# Tuning a nanobody against DicA

The site considered here on DicA, a bacterial transcriptional repressor, poses a problem of mixed chemistry. Charged side chains sit beside leucines and alanines, on helices and the loops between them. A binder has to cover nonpolar surface while finding partners for the polar groups it takes away from water.

Target sequence: MAGTNSDQKSIANRLKSAREQAGLSQGQVAKLVGMHRPTISEIEAGRRSVKAQEVSTFSELYEVSEDWLLSGMEHLTTTIELAARELKGLTPDDLNTVLNTIRRLRTCREADNE

Starting nanobody sequence: DVQLVESGGGLVQAGGSLRLSCAASGFTISKRNMYWGRQAPGKGREWVSGILRLKGNTAYASSVKGRFTISRDNAKNTLYLQMNNLKPEDTALYYCVKLRRGPFFPPDSSSSFNYWGQGTQVTVSS

A model of the two together, with the target as the first chain:
């Protein structure tokens, strides 16, 4: 794990933000994931690093990606891989429709939806 | 569209039992963390119970632990709250909750618990 103190603080801040947006207290999170509340507090304060196993648990609890927790950004590659999985089951006609939509979005200004 | 429809509330004497149901549509209930919340008149929202999607871990507010049981029936896409030994302080509008965001996207900066049912009223008389 390529952890610095700033990485640990950034992960801590994202964990706190995810918890608050989920509307959960530290005590509720502790009960749900099977940790002690002081441990949640130490992690969110950046005083305790998050173990790899724990990242997966928080990702599941808060319904956010591990990549976002660790880096603050969704990887484009991950999004592309998910899109590819969804595309595998399409008929050729449906696939052409999706591809045309993608081409339009790439050439249109962002103010246009879709 | 995501919809959550609660039912099973009513008027019950203290010490009684009720089973609340939350019928979900627009998503698969077993693939999401699900929660029960409640709101008494003139008071803030209170978290009551939750059940996690993968391990099925459950947790309860201390005021209801040992009396309430959260569960789900994946075949019926329905969340339940069994409430036993009801007390007058359990009187509230009960609602089920699902997080607004999907599992592949970051939290919405404006969000809280965000797909709420309309709620079902539980009234416990002394």
């Amino acid at each position: 794990m390529a952890g610095t103190n700033s990485d640990q603080k950034s992960i801590a801040n994202r964990l706190k933000s995810a918890r608050e947006q989920a509307g959960l207290s530290q005590g509720q999170v502790a009960k749900l994931v099977g940790m002690h509340r002081p441990t949640i507090s130490e992690i969110e304060a950046g005083r305790r690093s998050v173990k790899a196993q724990e990242v997966s648990t928080f990702s599941e609890l808060y319904e956010v990606s591990e990549d976002w927790l660790l880096s603050g950004m969704e990887h484009l590659t991950t999004t592309i891989e998910l899109a590819a999985r969804e595309l595998k089951g399409l008929t050729p006609d449906d696939l052409n429709t999706v591809l045309n939509t993608i081409r339009r979005l790439r050439t249109c200004r962002e103010a246009d939806n879709e | 569209d995501v919809q959550l429809v609660e039912s099973g509330g009513g008027l019950v004497q203290a010490g009684g039992s009720l089973r609340l149901s939350c019928a979900a549509s627009g998503f698969t209930i077993s693939k999401r963390n699900m929660y029960w919340g409640r709101q008494a008149p003139g008071k803030g929202r209170e978290w009551v119970s939750g059940i996690l999607r993968l391990k099925g871990n459950t947790a309860y507010a201390s005021s209801v632990k040992g009396r309430f049981t959260i569960s789900r029936d994946n075949a019926k896409n329905t969340l339940y709250l069994q409430m036993n030994n009801l007390k007058p302080e359990d009187t509230a509008l009960y609602y089920c909750v699902k997080l607004r965001r999907g599992p592949f996207f970051p939290p919405d900066s404006s969000s809280s618990f965000n797909y709420w049912g309309q709620g079902t009223q539980v009234t416990v008389s002394s």

Numbering runs sequentially along each chain, with no antibody scheme. The structures are computed rather than measured, and each effect on binding is a judgment drawn from how a model rates the predicted interface.

At the start, the binder's CDR1 loop meets target E60, L61 and E63, CDR2 lies against E60, K31 and L32, and CDR3 reaches the region around Q21 and A22. Each variant is compared with the working design, the best one so far.

## F105P

What happens when proline replaces binder F105, a CDR3 residue that only grazes target E63 and E74?

The mutation is predicted to weaken binding and is dropped. No reliable bound arrangement emerges. Proline restricts the backbone, which may disturb this version of the loop, but the light original contacts explain little.

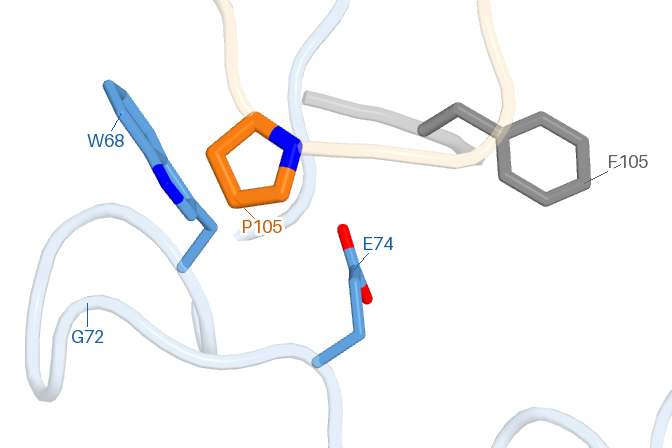
F105P laid onto the earlier pose near target W68, G72 and E74, with the old side chain gray, the new one orange and target residues blue. In every panel, a dashed line is a polar contact in that particular model; the text follows the consensus of the predictions, so the two can differ.

## S109F

Binder S109, also in CDR3, brushes target Q21. How does a phenylalanine fare there?

It is predicted to impair binding, so serine stays. The variant's placement is uncertain, though a large nonpolar ring may be a poor neighbor for the glutamine's amide.

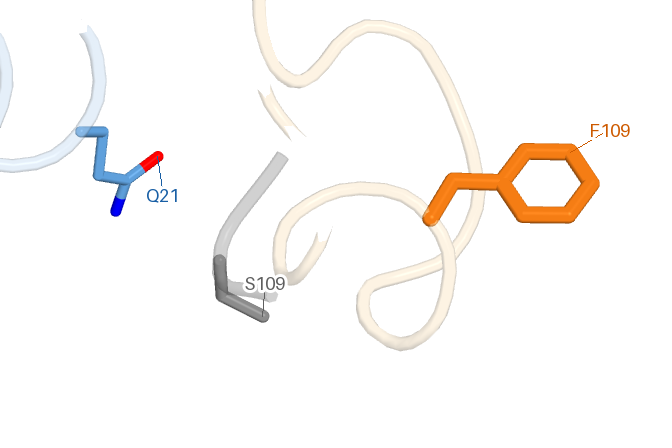
S109F laid onto the earlier pose beside target Q21.

## A59D

In CDR2, binder A59 rests against target K31 and L32. What does aspartate do in its place?

Predicted binding weakens sharply, and alanine is kept. The model finds no convincing complex. Although a lysine is close, the larger, charged side chain may crowd the leucine and lose water without compensation.

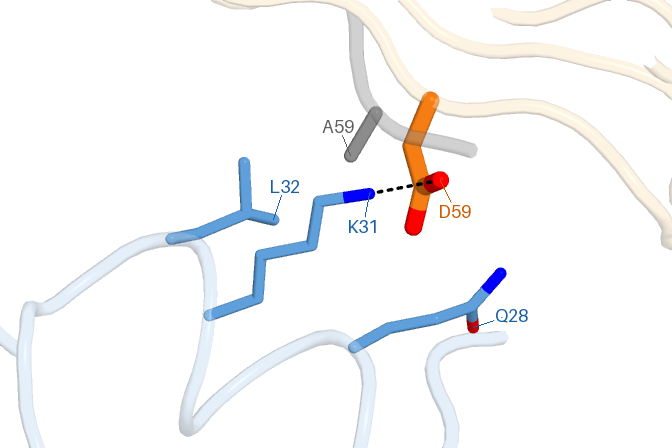
A59D with target Q28, K31 and L32.

## N33E and F113Y

Binder N33 in CDR1 hydrogen-bonds to the backbone of target E60 and L61, and its own backbone bonds to E63. Binder F113 in CDR3 lies on target A22 and G23. What follows when they become glutamate and tyrosine?

Together they are predicted to impair binding severely, and neither is retained. No dependable pose results. Glutamate cannot donate hydrogen bonds as asparagine does and brings negative charge to an acidic patch, but the tyrosine may contribute too.

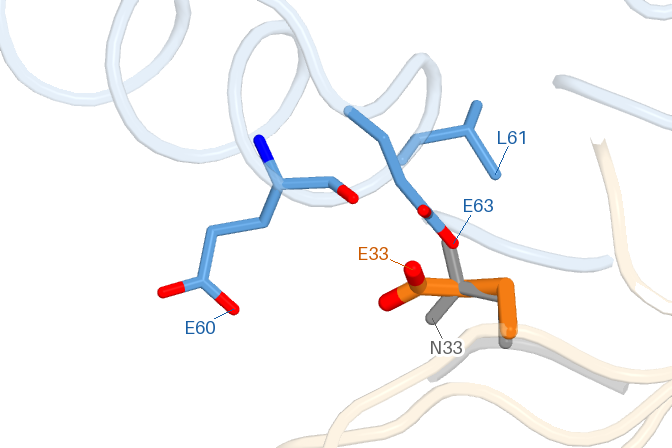
N33E laid onto the earlier pose near target E60, L61 and E63.

## N33K and S111Y

How does lysine do at the same backbone-binding position, paired with tyrosine for binder S111, a CDR3 residue in faint contact with target Q21?

This pair is predicted to weaken binding greatly and is discarded, with no clear docking position. Since variants with either charge at 33 fare badly, asparagine's short, neutral amide may be what fits. Each carries a second mutation, however, so that remains an inference.

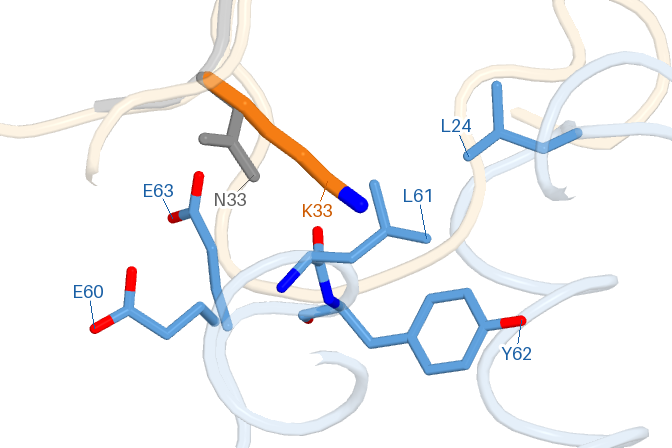
N33K laid onto the earlier pose among target L24, E60, L61, Y62 and E63.

## A59M

What if binder A59, against target K31 and L32, becomes methionine, which is longer but still nonpolar?

A large loss of binding is predicted, and alanine again stays. The complex cannot be placed with confidence. With both aspartate and methionine disfavored, lack of room is the simplest explanation.

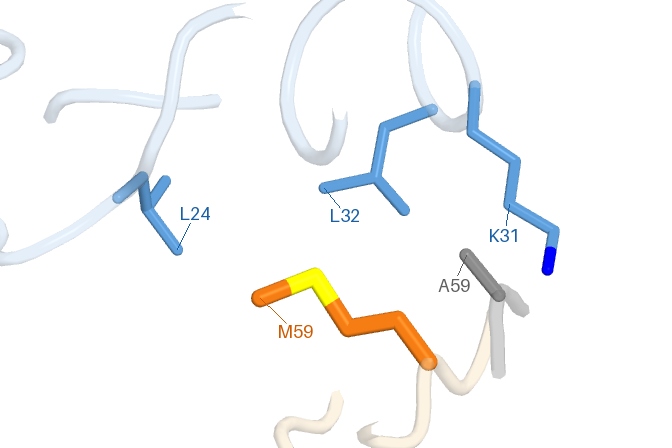
A59M with target L24, K31 and L32.

## L54V and F105P

Binder L54 in CDR2 leans on target E60, while F105 skims E63 and E74. What comes of valine and proline at these positions?

The variant is predicted to impair binding and is set aside. Its pose is unresolved. F105P alone gives a similar result, so little can be concluded about the shorter side chain at 54.

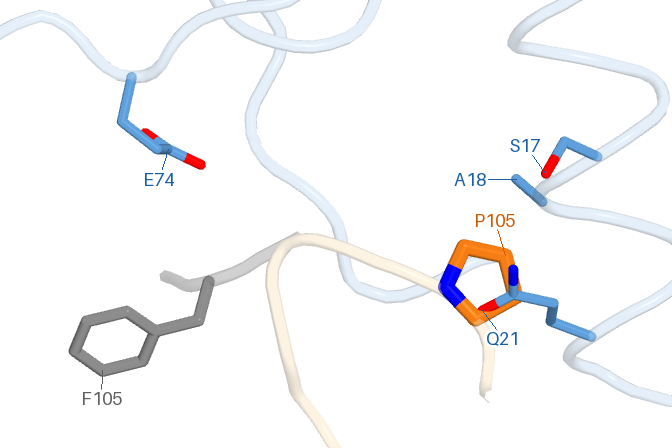
F105P from this pair, laid onto the earlier pose near target S17, A18, Q21 and E74.

## F104V and F113R

Binder F104 makes only glancing contact with target E74, and F113 covers A22 and G23. How does CDR3 respond when these rings give way to valine and arginine?

The pair is predicted to strengthen binding and becomes the working design. The pose shifts, and V104 has no consistent partner. R113 lies against target Q21, forms a backbone-to-backbone hydrogen bond with it, and also bonds to the backbone of target Y62 and E63.

Elsewhere, binder R53 gains a salt bridge with target E60, and binder L99 settles on Y62. Binder R101 loses its bond to the Y62 backbone, while binder P106 and P107 leave target W68 and A18, respectively. Arginine's reach and hydrogen-bond donors plausibly suit backbone carbonyls, but neither mutation is tested alone.

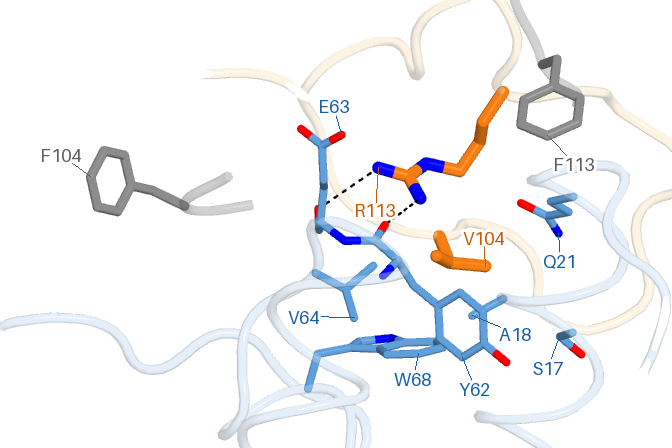
F113R and F104V, with the old binder laid onto the new pose, near target A18, Q21, Y62, E63, V64 and W68.

## T28H and G50A

Binder T28 in CDR1 has no lasting target contact, and G50 in CDR2 just reaches target L32. What is the effect of histidine and alanine here?

They are predicted to impair binding heavily, and both are dropped. No trustworthy pose is found. Even a methyl group might crowd the area around L32, though the histidine's share is unknown.

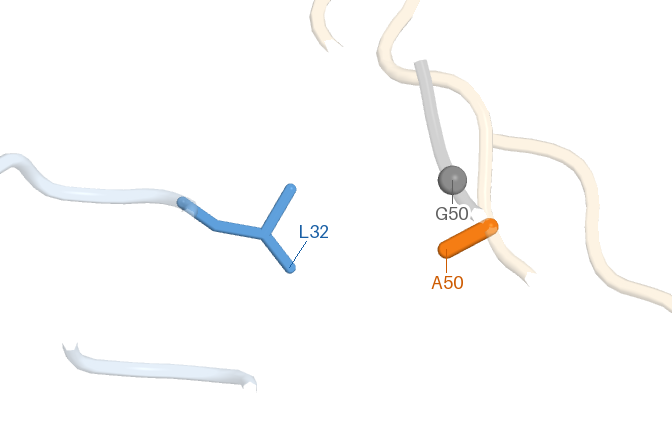
G50A beside target L32.

## S111E

What does glutamate do in place of binder S111, at the fringe of target Q21?

It is predicted to improve binding markedly and joins the working design. Yet E111 itself still only grazes Q21. The gains lie elsewhere: binder S62 in the framework hydrogen-bonds to target K31, and binder F105 rests on Q21 and bonds to it through its backbone. Glutamate may help shape CDR3, but its own contacts do not explain the result.

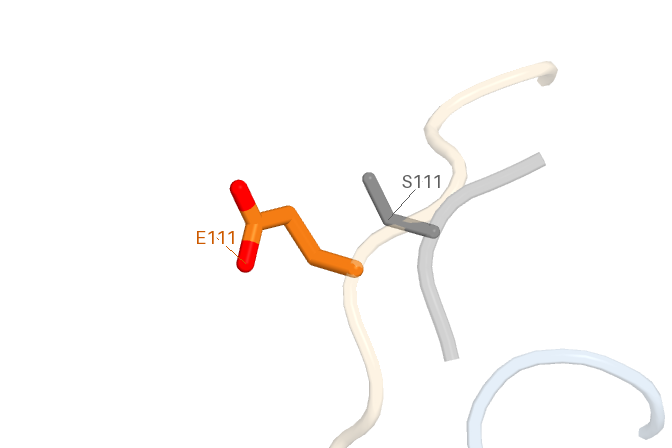
S111E, with no target residue close enough to be drawn.

## N114Q

Binder N114 in CDR3 hydrogen-bonds to the backbone of target A22. What changes with glutamine, one methylene longer?

Binding is predicted to strengthen, and the mutation is carried forward. Q114 keeps the hydrogen bond and also lies against A22, so the extra length probably adds packing while preserving the amide's role. The loop's other contacts shift: binder S109 gains a backbone bond to target Q21, F105 lets go of Q21, and a contact between binder V104 and target W68 disappears.

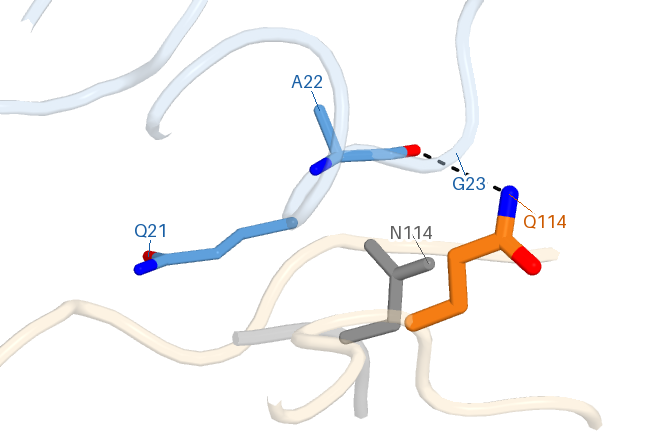
N114Q with target Q21, A22 and G23.

## F105P in the current loop

Binder F105 now sits against target I80. How does proline fare in this setting?

Predicted binding is essentially unchanged, so phenylalanine stays. P105 rests on target Q21, and the backbones of binder P105 and P106 bond to that residue while S109 loses its bond. Binder V104 gains contact with target V64 and W68. These trades may cancel out. The same mutation is unfavorable in the starting design, so its effect appears to depend on the surrounding loop.

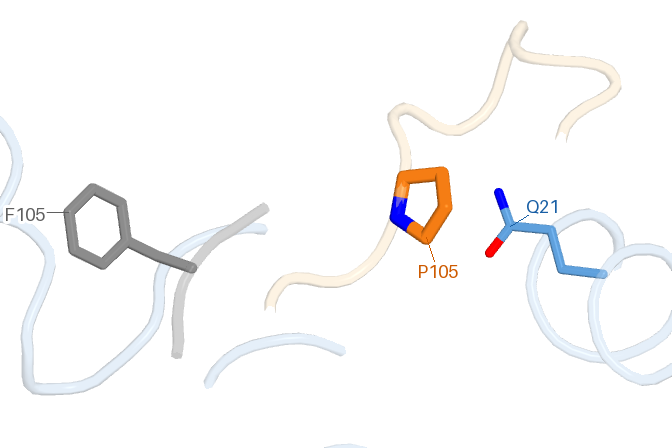
F105P beside target Q21, with the old binder laid onto the new pose.

## P106N

Binder P106 has no persistent target contact at this stage. What does the more flexible asparagine do?

It makes no clear difference to predicted binding and is not adopted. N106 only brushes target Q21 and R106, probably too lightly to matter.

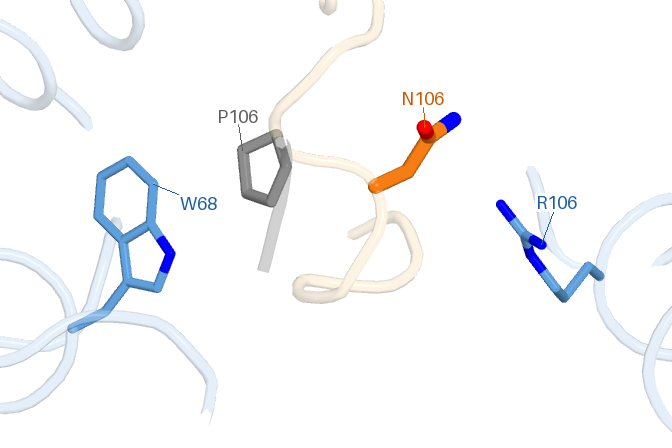
P106N with target W68 and R106.

## R100K

Binder R100 in CDR3 skims target E110. What happens with lysine, which has the same charge?

Binding is predicted to stay about level, and arginine remains. K100 finds no regular partner, suggesting that the original contact contributes little.

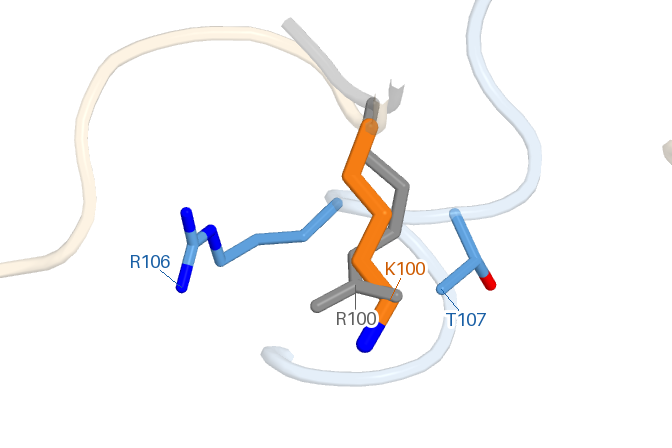
R100K near target R106 and T107, with the old binder laid onto the new pose.

## F105Y

What is the effect of adding a hydroxyl to binder F105, the ring against target I80?

The prediction shows no real change in binding, and the mutation is left out. Y105 holds no stable contact, while binder R101 gains a salt bridge with target D112. The I80 contact seems dispensable, or its loss is offset.

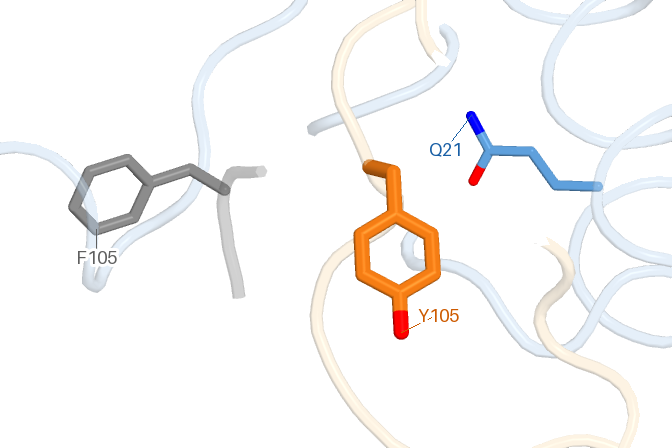
F105Y beside target Q21, with the old binder laid onto the new pose.

## R100Y

How does an uncharged tyrosine compare with binder R100 in its slight contact with target E110?

Predicted binding is much the same, so the working design stands. Y100 lies against E110, while binder W47 loses contact with target L32. Taken with the lysine variant, this suggests that position 100 needs neither a particular shape nor a positive charge.

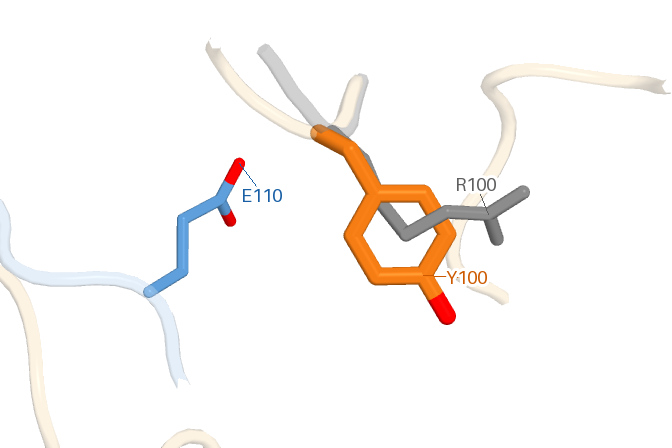
R100Y beside target E110.

## The resulting design

The best design carries F104V, S111E, F113R and N114Q, all in CDR3. Its interface is modelled with confidence, and it is predicted to bind far more strongly than the starting nanobody.

Final sequence: DVQLVESGGGLVQAGGSLRLSCAASGFTISKRNMYWGRQAPGKGREWVSGILRLKGNTAYASSVKGRFTISRDNAKNTLYLQMNNLKPEDTALYYCVKLRRGPVFPPDSSESRQYWGQGTQVTVSS

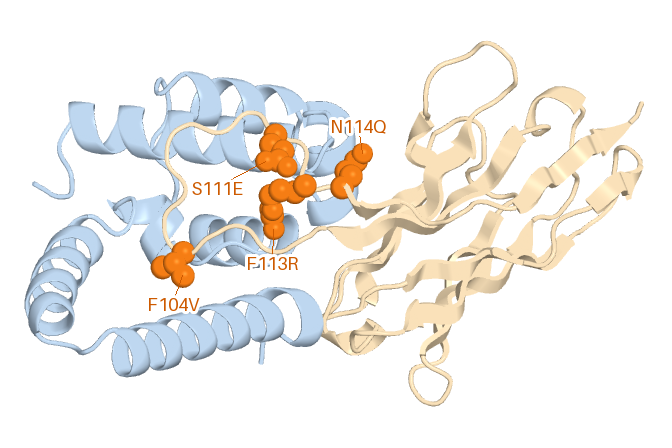
The final complex, with the target pale blue, the binder pale orange and the side chains that differ from the start as orange spheres.

## What this target wants from a binder

The predictions favor hydrogen bonds to DicA's backbone. Binder N33 offers a compact amide to target E60 and L61, R113 reaches from Q21 to Y62 and E63, and Q114 both bonds to and covers A22. Positive side chains complement the target's acids, with binder R32 paired to E63 and R101 to E114.

Nonpolar contacts complete the modelled interface: binder W47, L52 and A59 gather around target L32, L54 lies on E60, and L99 meets A22 and Y62. Glutamate is strongly favored at binder 111, apparently for an indirect reason. Binder positions 100, 105 and 106 tolerate the substitutions tried in the final loop.

The predictions argue against enlarging binder A59 and, in the starting loop, against phenylalanine at 109 or proline at 105. More tentatively, since the evidence comes from paired mutations, they discourage a charged residue at binder 33 or added bulk at 50.